The target is the head-tail adaptor protein from Macrococcus.

Target sequence: MFEEFYIHDILIERKTTVRDTSTYPPKTVTNTELIPLTVSMDTPSSREQTLYHERNIELTNVMFYPKGSAQIKKTDIILFDDQRYEVVGKPEHQGQRSGVMRLPLREL

Starting minibinder: QDEIAEELEEMDRRLERLLERAKSGEQGEGFEEIIILIISYVQDLMKSTRRSRARIEKLIRILERIIRRLERRIDEEEREARRHQ

In silico complex, binder last:
Amino acid sequence: MFEEFYIHDILIERKTTVRDTSTYPPKTVTNTELIPLTVSMDTPSSREQTLYHERNIELTNVMFYPKGSAQIKKTDIILFDDQRYEVVGKPEHQGQRSGVMRLPLREL
Amino acid sequence: QDEIAEELEEMDRRLERLLERAKSGEQGEGFEEIIILIISYVQDLMKSTRRSRARIEKLIRILERIIRRLERRIDEEEREARRHQ
């Protein structure tokens, strides 16, 4: 039952800034990292969509993933199928001992 | 092991063919970019000496499922394009 919950494969697109010291002065370079993860992509409730809308935030998806499987950053992009999603809220641990994180997303 | 390397090499060839199909079709913006990013990641995996065999095998399984889903997506778009000609 629970193993069927995580059935959607996504990629976390993470851009990092590093200093390239091969020149003087050093310059800043952006690197892109992909992190594969199997999650549950779902639609938010009408109530939650309304709450986000009141803050002028479009909420299109909610992503559920195992606690500890990734440290998702606010600037990460979620790639699912041919779509990109940005993080629009803090990851929240569901329930008290579920081990499931919930991440609100907006389709770009 | 050589089996992992062969799987990654086949995955790279599959992605290169998928990219060529995407370039010849009328796909949504960024579809090619996503494929290019995955190609780069797979090529990095082929060069990696830092990840364990078990971790690489898990990544391969996830990537294979993602690639199959992208292939299905482009198959559907190509079918739709033929029906509108």

All structures and binding effects here are computed, and none come from measurements.

## Variant 1: I38V

I38, on the binder's second helix, packs against target L11. When you put I38V into the binder, predicted affinity falls, and no reliable pose emerges. Valine is one carbon shorter, so it probably covers that hydrophobic side chain less well.

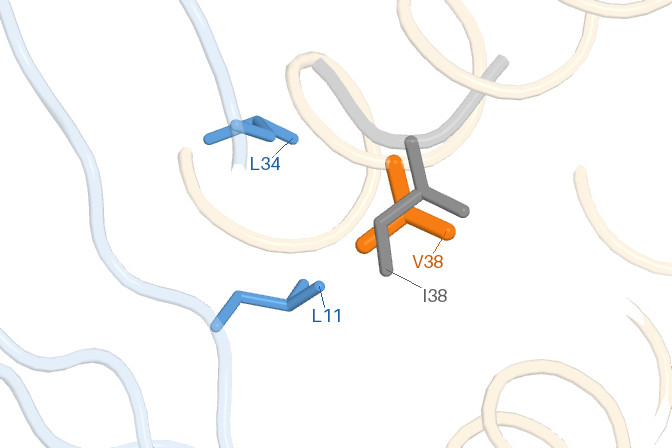
I38V near target L11 and L34, with the old side chain gray, the new one orange and target residues blue. These views use one predicted model apiece and draw its polar contacts as dashes; a bond that most other predictions lack is treated as absent in the text.

## Variant 2: Y41K

Y41, also on helix 2, rests on target L34 and P36. Built from the baseline, still the starting design, Y41K is predicted to bind far more weakly. Its placement is uncertain, but a flexible, charged lysine is likely a poor substitute for a ring on this nonpolar patch.

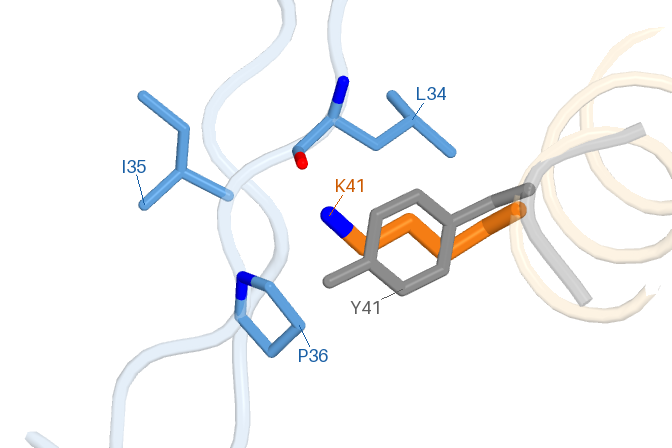
Y41K overlaid on the earlier pose, by target L34, I35 and P36.

## Variant 3: E16R+L63A+I66L+L70V

On helix 3, I66 packs against target D9 and L11, L63 grazes L11 and P36, and L70 grazes D81. E16, on helix 1, makes no lasting contact. The set is expected to weaken the complex greatly, leaving no dependable pose. Reshaping three hydrophobic residues may disturb both the interface and the binder's own packing.

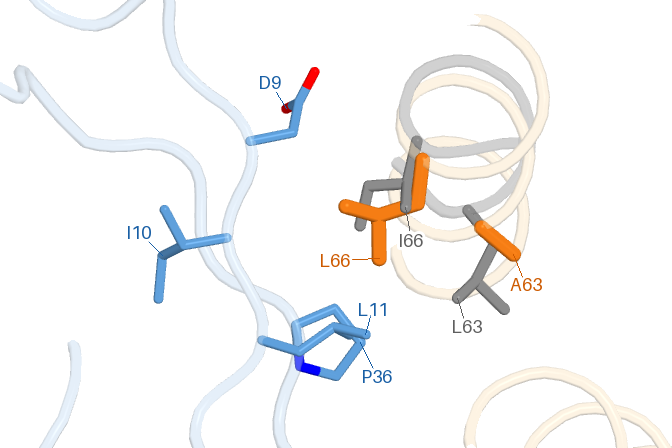
I66L+L63A overlaid on the earlier pose, by target D9, I10, L11 and P36.

## Variant 4: R65G

R65, on helix 3, packs and forms a salt bridge with target D9, and hydrogen-bonds to T38. With R65G, predicted affinity roughly holds, and the baseline stays. Glycine only brushes D9, while binder R69 gains contact with target F80. The salt bridge seems dispensable, perhaps because exposed charges are already well satisfied by water.

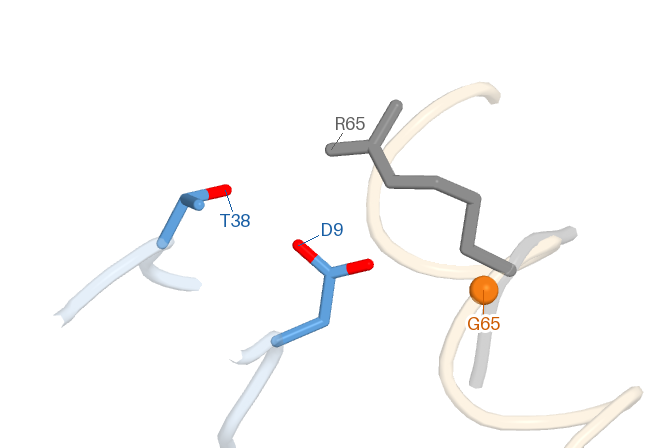
R65G beside target D9 and T38.

## Variant 5: I62A

I62, on helix 3, lies against target D9 and P36. The I62A variant is predicted to be a much stronger binder and becomes the baseline.

Alanine keeps only the P36 contact. Binder F31 gains target D81, and Y41 trades P36 for target E33 and a hydrogen bond to the L34 backbone. Two salt bridges disappear: binder E33 to target R84, and binder R73 to target D82. The smaller side chain plausibly lets the helices settle into a better fit.

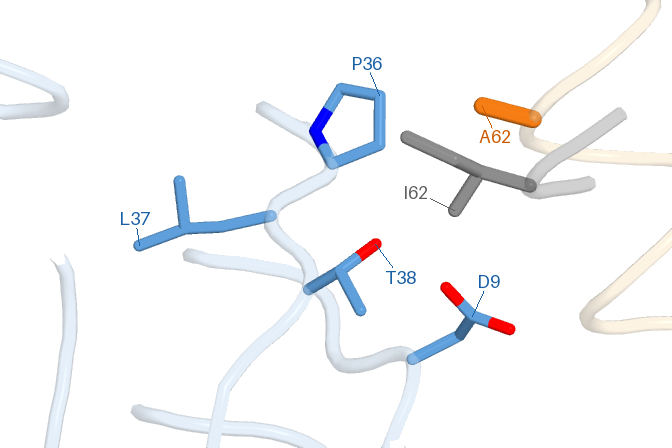
I62A near target D9, P36, L37 and T38.

## Variant 6: F31Y+Y41H+A62L+R73L

In the baseline, F31 on helix 2 covers target D81 and D82, Y41 holds target E33 and L34, A62 meets P36, and R73 on helix 3 pairs with D81. These mutations are expected to weaken the complex sharply, and the pose becomes unreliable. Restoring bulk at 62 may undo the improved fit, though any of the four could contribute.

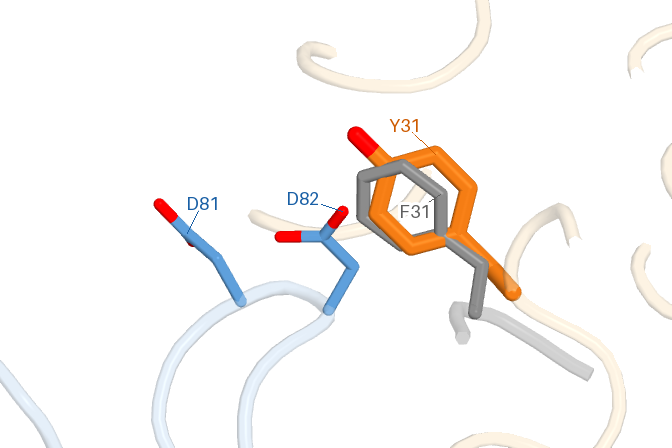
F31Y overlaid on the earlier pose, by target D81 and D82.

## Variant 7: I38T+L59M+R69M+R73L

I38 contacts target L11, and L59 on helix 3 contacts P36. R69 packs on F80, and both arginines form salt bridges with D81. When you make these substitutions, predicted affinity drops steeply, with no clear docking position. Likely costs include removing both positive partners of D81 and putting a polar threonine against L11.

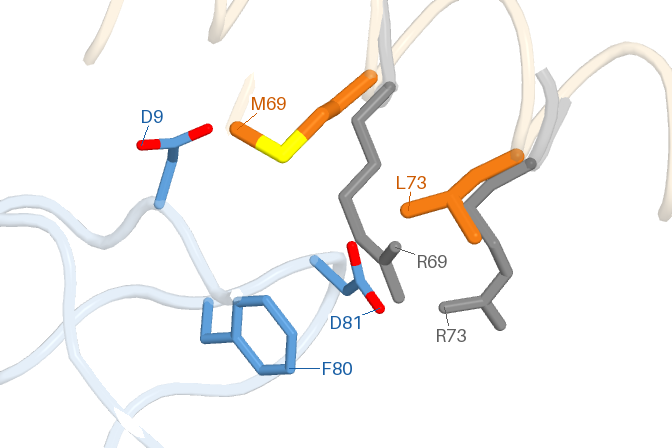
R69M+R73L overlaid on the earlier pose, by target D9, F80 and D81.

## Variant 8: I66E+R73I

I66 sits on target D9 and L11, while R73 pairs with D81. This variant is modelled as far weaker than the baseline and has no trustworthy pose. Glutamate would bring negative charge beside D9 just as D81 loses a partner, so electrostatics is a reasonable suspect.

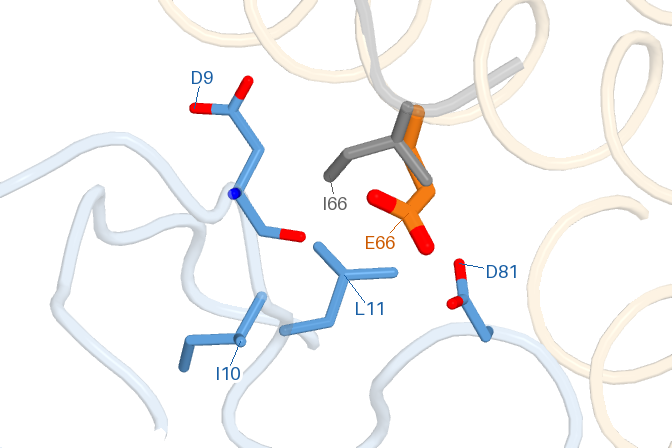
I66E overlaid on the earlier pose, by target D9, I10, L11 and D81.

## Variant 9: F31M+E33Q+I34M+L59T

On helix 2, F31 and I34 cover the target's D81–Q83 turn, and binder E33 skims R84. L59 meets P36. The combination is expected to weaken the complex substantially, and its geometry is uncertain. Flexible methionines may fit the turn poorly, and threonine offers P36 less nonpolar surface.

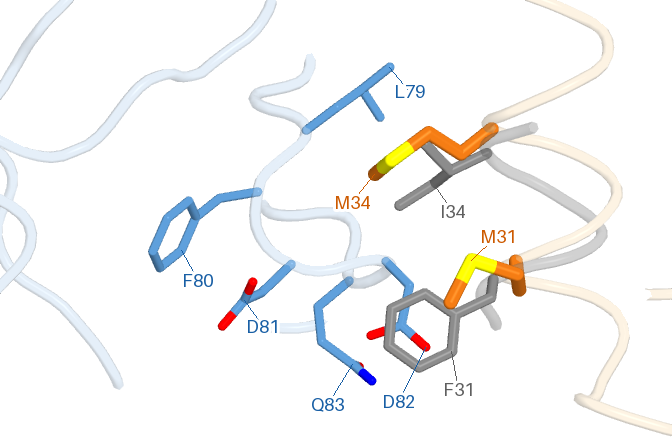
I34M+F31M beside target L79 through Q83.

## Variant 10: F31L+L37F+L63A+R65A

F31 contacts target D81 and D82, binder L37 on helix 2 contacts E13, L63 grazes L11, and R65 pairs with D9. With all four replaced, predicted affinity falls sharply and no firm pose remains. Since R65G was tolerated earlier, the three hydrophobic swaps look likelier causes.

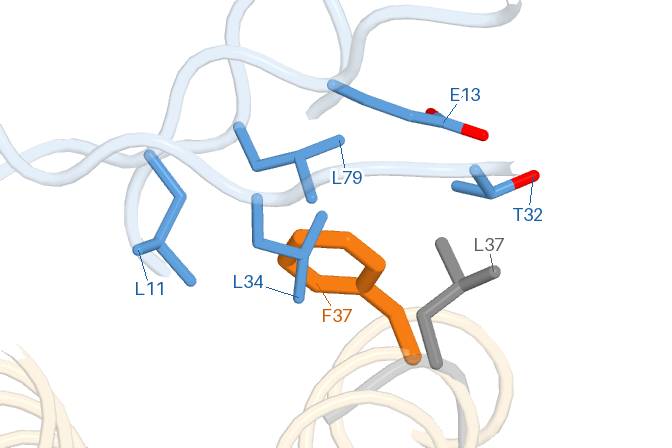
L37F overlaid on the earlier pose, by target L11, E13, T32, L34 and L79.

## Variant 11: F31L+L63T

F31 again starts against target D81 and D82, with L63 at the edge of L11. This variant is predicted to be much weaker than the baseline, without a convincing pose. The ring at 31 may matter, or L63 may support the binder's core; this pair cannot separate the two.

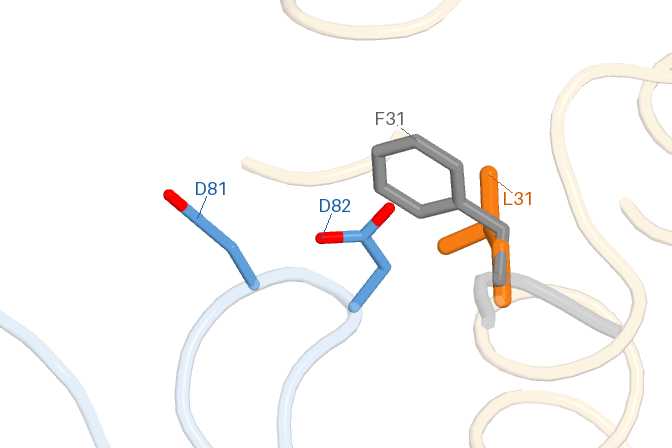
F31L beside target D81 and D82.

## Variant 12: E33S+L59F

Binder E33 only brushes target R84, and L59 packs against P36. The pair is expected to strengthen the complex and joins I62A in the baseline.

S33 still skims R84, and F59 stays on P36. Binder R55 gains a salt bridge with target E33, while Y41 loses its backbone hydrogen bond. Aromatic rings pack well on proline, and serine removes negative charge facing an acidic surface, so either could help.

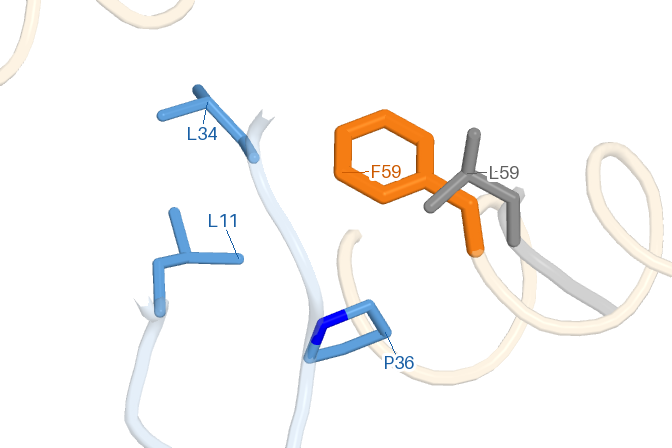
L59F near target L11, L34 and P36.

## Variant 13: I66L+R72E

I66 packs on target D9 and L11, while R72, also on helix 3, has no stable contact. When you introduce both mutations, predicted affinity falls a long way and the pose is unresolved. Leucine's different branching may fit badly, consistent with variant 3, or the added negative charge may repel the target.

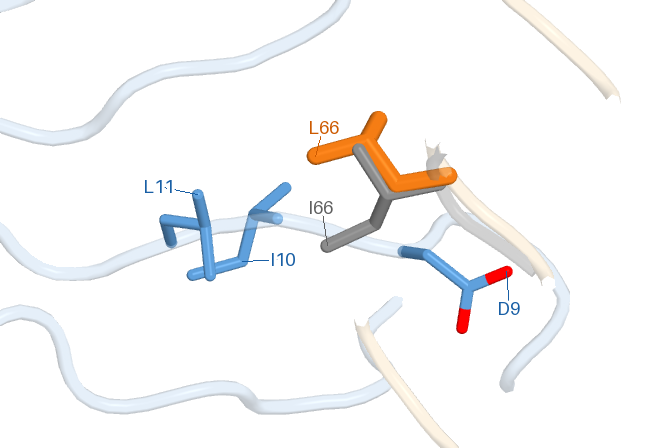
I66L beside target D9, I10 and L11.

## Variant 14: Q1M+S52T+L70V+I74E

L70 now packs against target D81. Loop residues Q1 and S52, and I74 on helix 3, make no persistent contact. The variant is computed to bind far more weakly than the baseline, with no reliable placement. Valine may lose the D81 packing, and glutamate adds negative charge near that acidic turn.

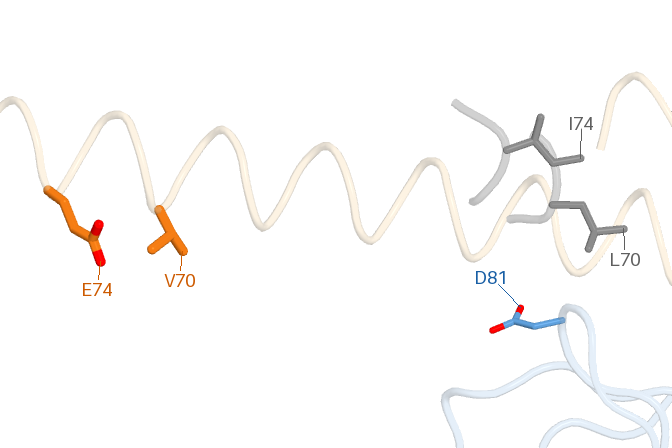
L70V+I74E overlaid on the earlier pose, by target D81.

## Variant 15: A22I+Q27G+G30R+E77A

G30, on helix 2, grazes target D82, and E77, on helix 3, sits near that same negative charge. A22 on helix 1 and loop residue Q27 have no regular contact. Together, the mutations are expected to strengthen the complex, and all are carried forward.

R30 packs against D82 and forms a salt bridge, while I22, G27 and A77 make no lasting contacts. Adding attraction and removing repulsion probably explains the gain, though neither is tested alone.

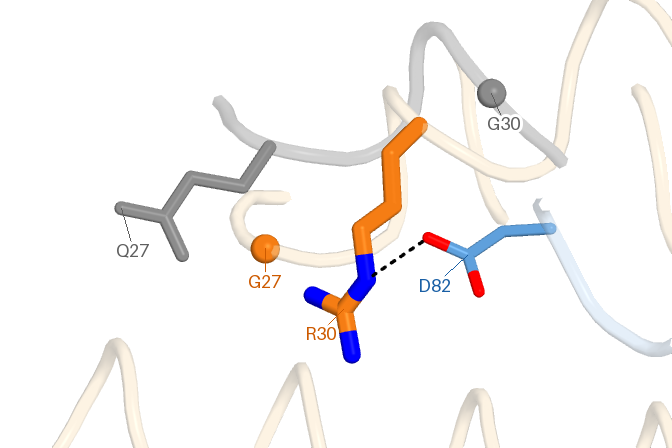
G30R+Q27G near target D82.

## Variant 16: R30F+I34M+I38L+K58R

R30 pairs with target D82, I34 covers D82 and Q83, I38 meets L11, and K58 on helix 3 grazes P36. With these swaps, predicted affinity drops heavily and no credible pose emerges. Phenylalanine cannot keep the salt bridge, and reshaping both isoleucines may compound the loss.

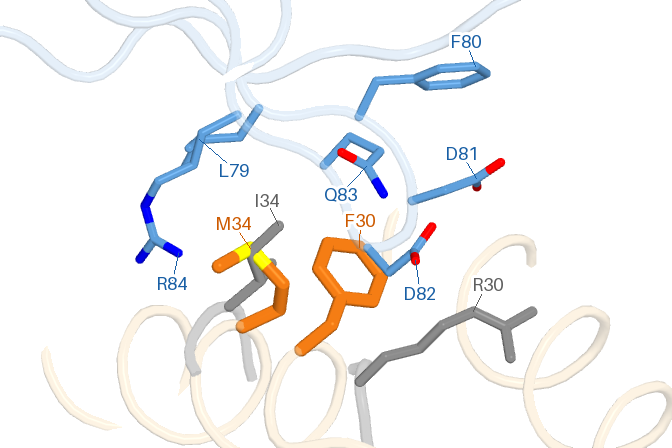
I34M+R30F overlaid on the earlier pose, by target L79 through R84.

## What the target wants

The best design is variant 15, carrying A22I+Q27G+G30R+E33S+L59F+I62A+E77A. It is predicted to bind far better than the start, with a confidently modelled interface.

Final sequence: QDEIAEELEEMDRRLERLLERIKSGEGGERFESIIILIISYVQDLMKSTRRSRARIEKFIRALERIIRRLERRIDEAEREARRHQ

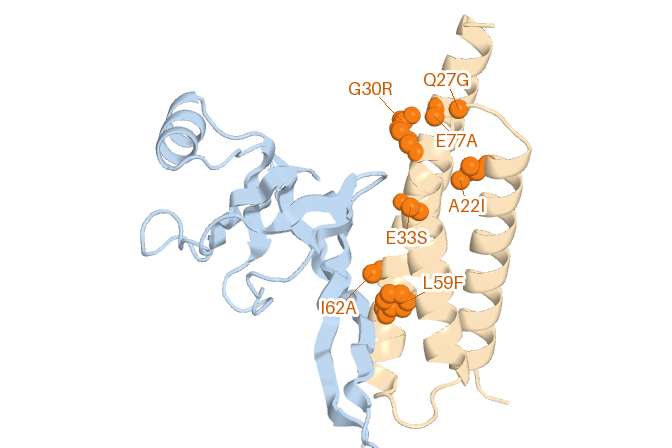
The final complex, with the target pale blue, the binder pale orange and the changed side chains as orange spheres.

The predictions favor close hydrophobic packing on the target's strands: binder I38 and I66 on L11, L37 and Y41 on L34, and F59 with a small A62 on P36. Single mutations support isoleucine at 38, tyrosine at 41 and alanine at 62; the other preferences rest on combined changes.

At the target's acidic turn, they favor positive partners, with binder R30 on D82 and R69 and R73 on D81, flanked by nonpolar F31, I34 and L70. Binder S33 hydrogen-bonds to target R84 in the final model. R65 pairs with target D9 but appears optional.

The modelled results argue against bulk at 62, charge at 41, extra acidic residues near the target's aspartates, and assuming that similar hydrophobic side chains are interchangeable.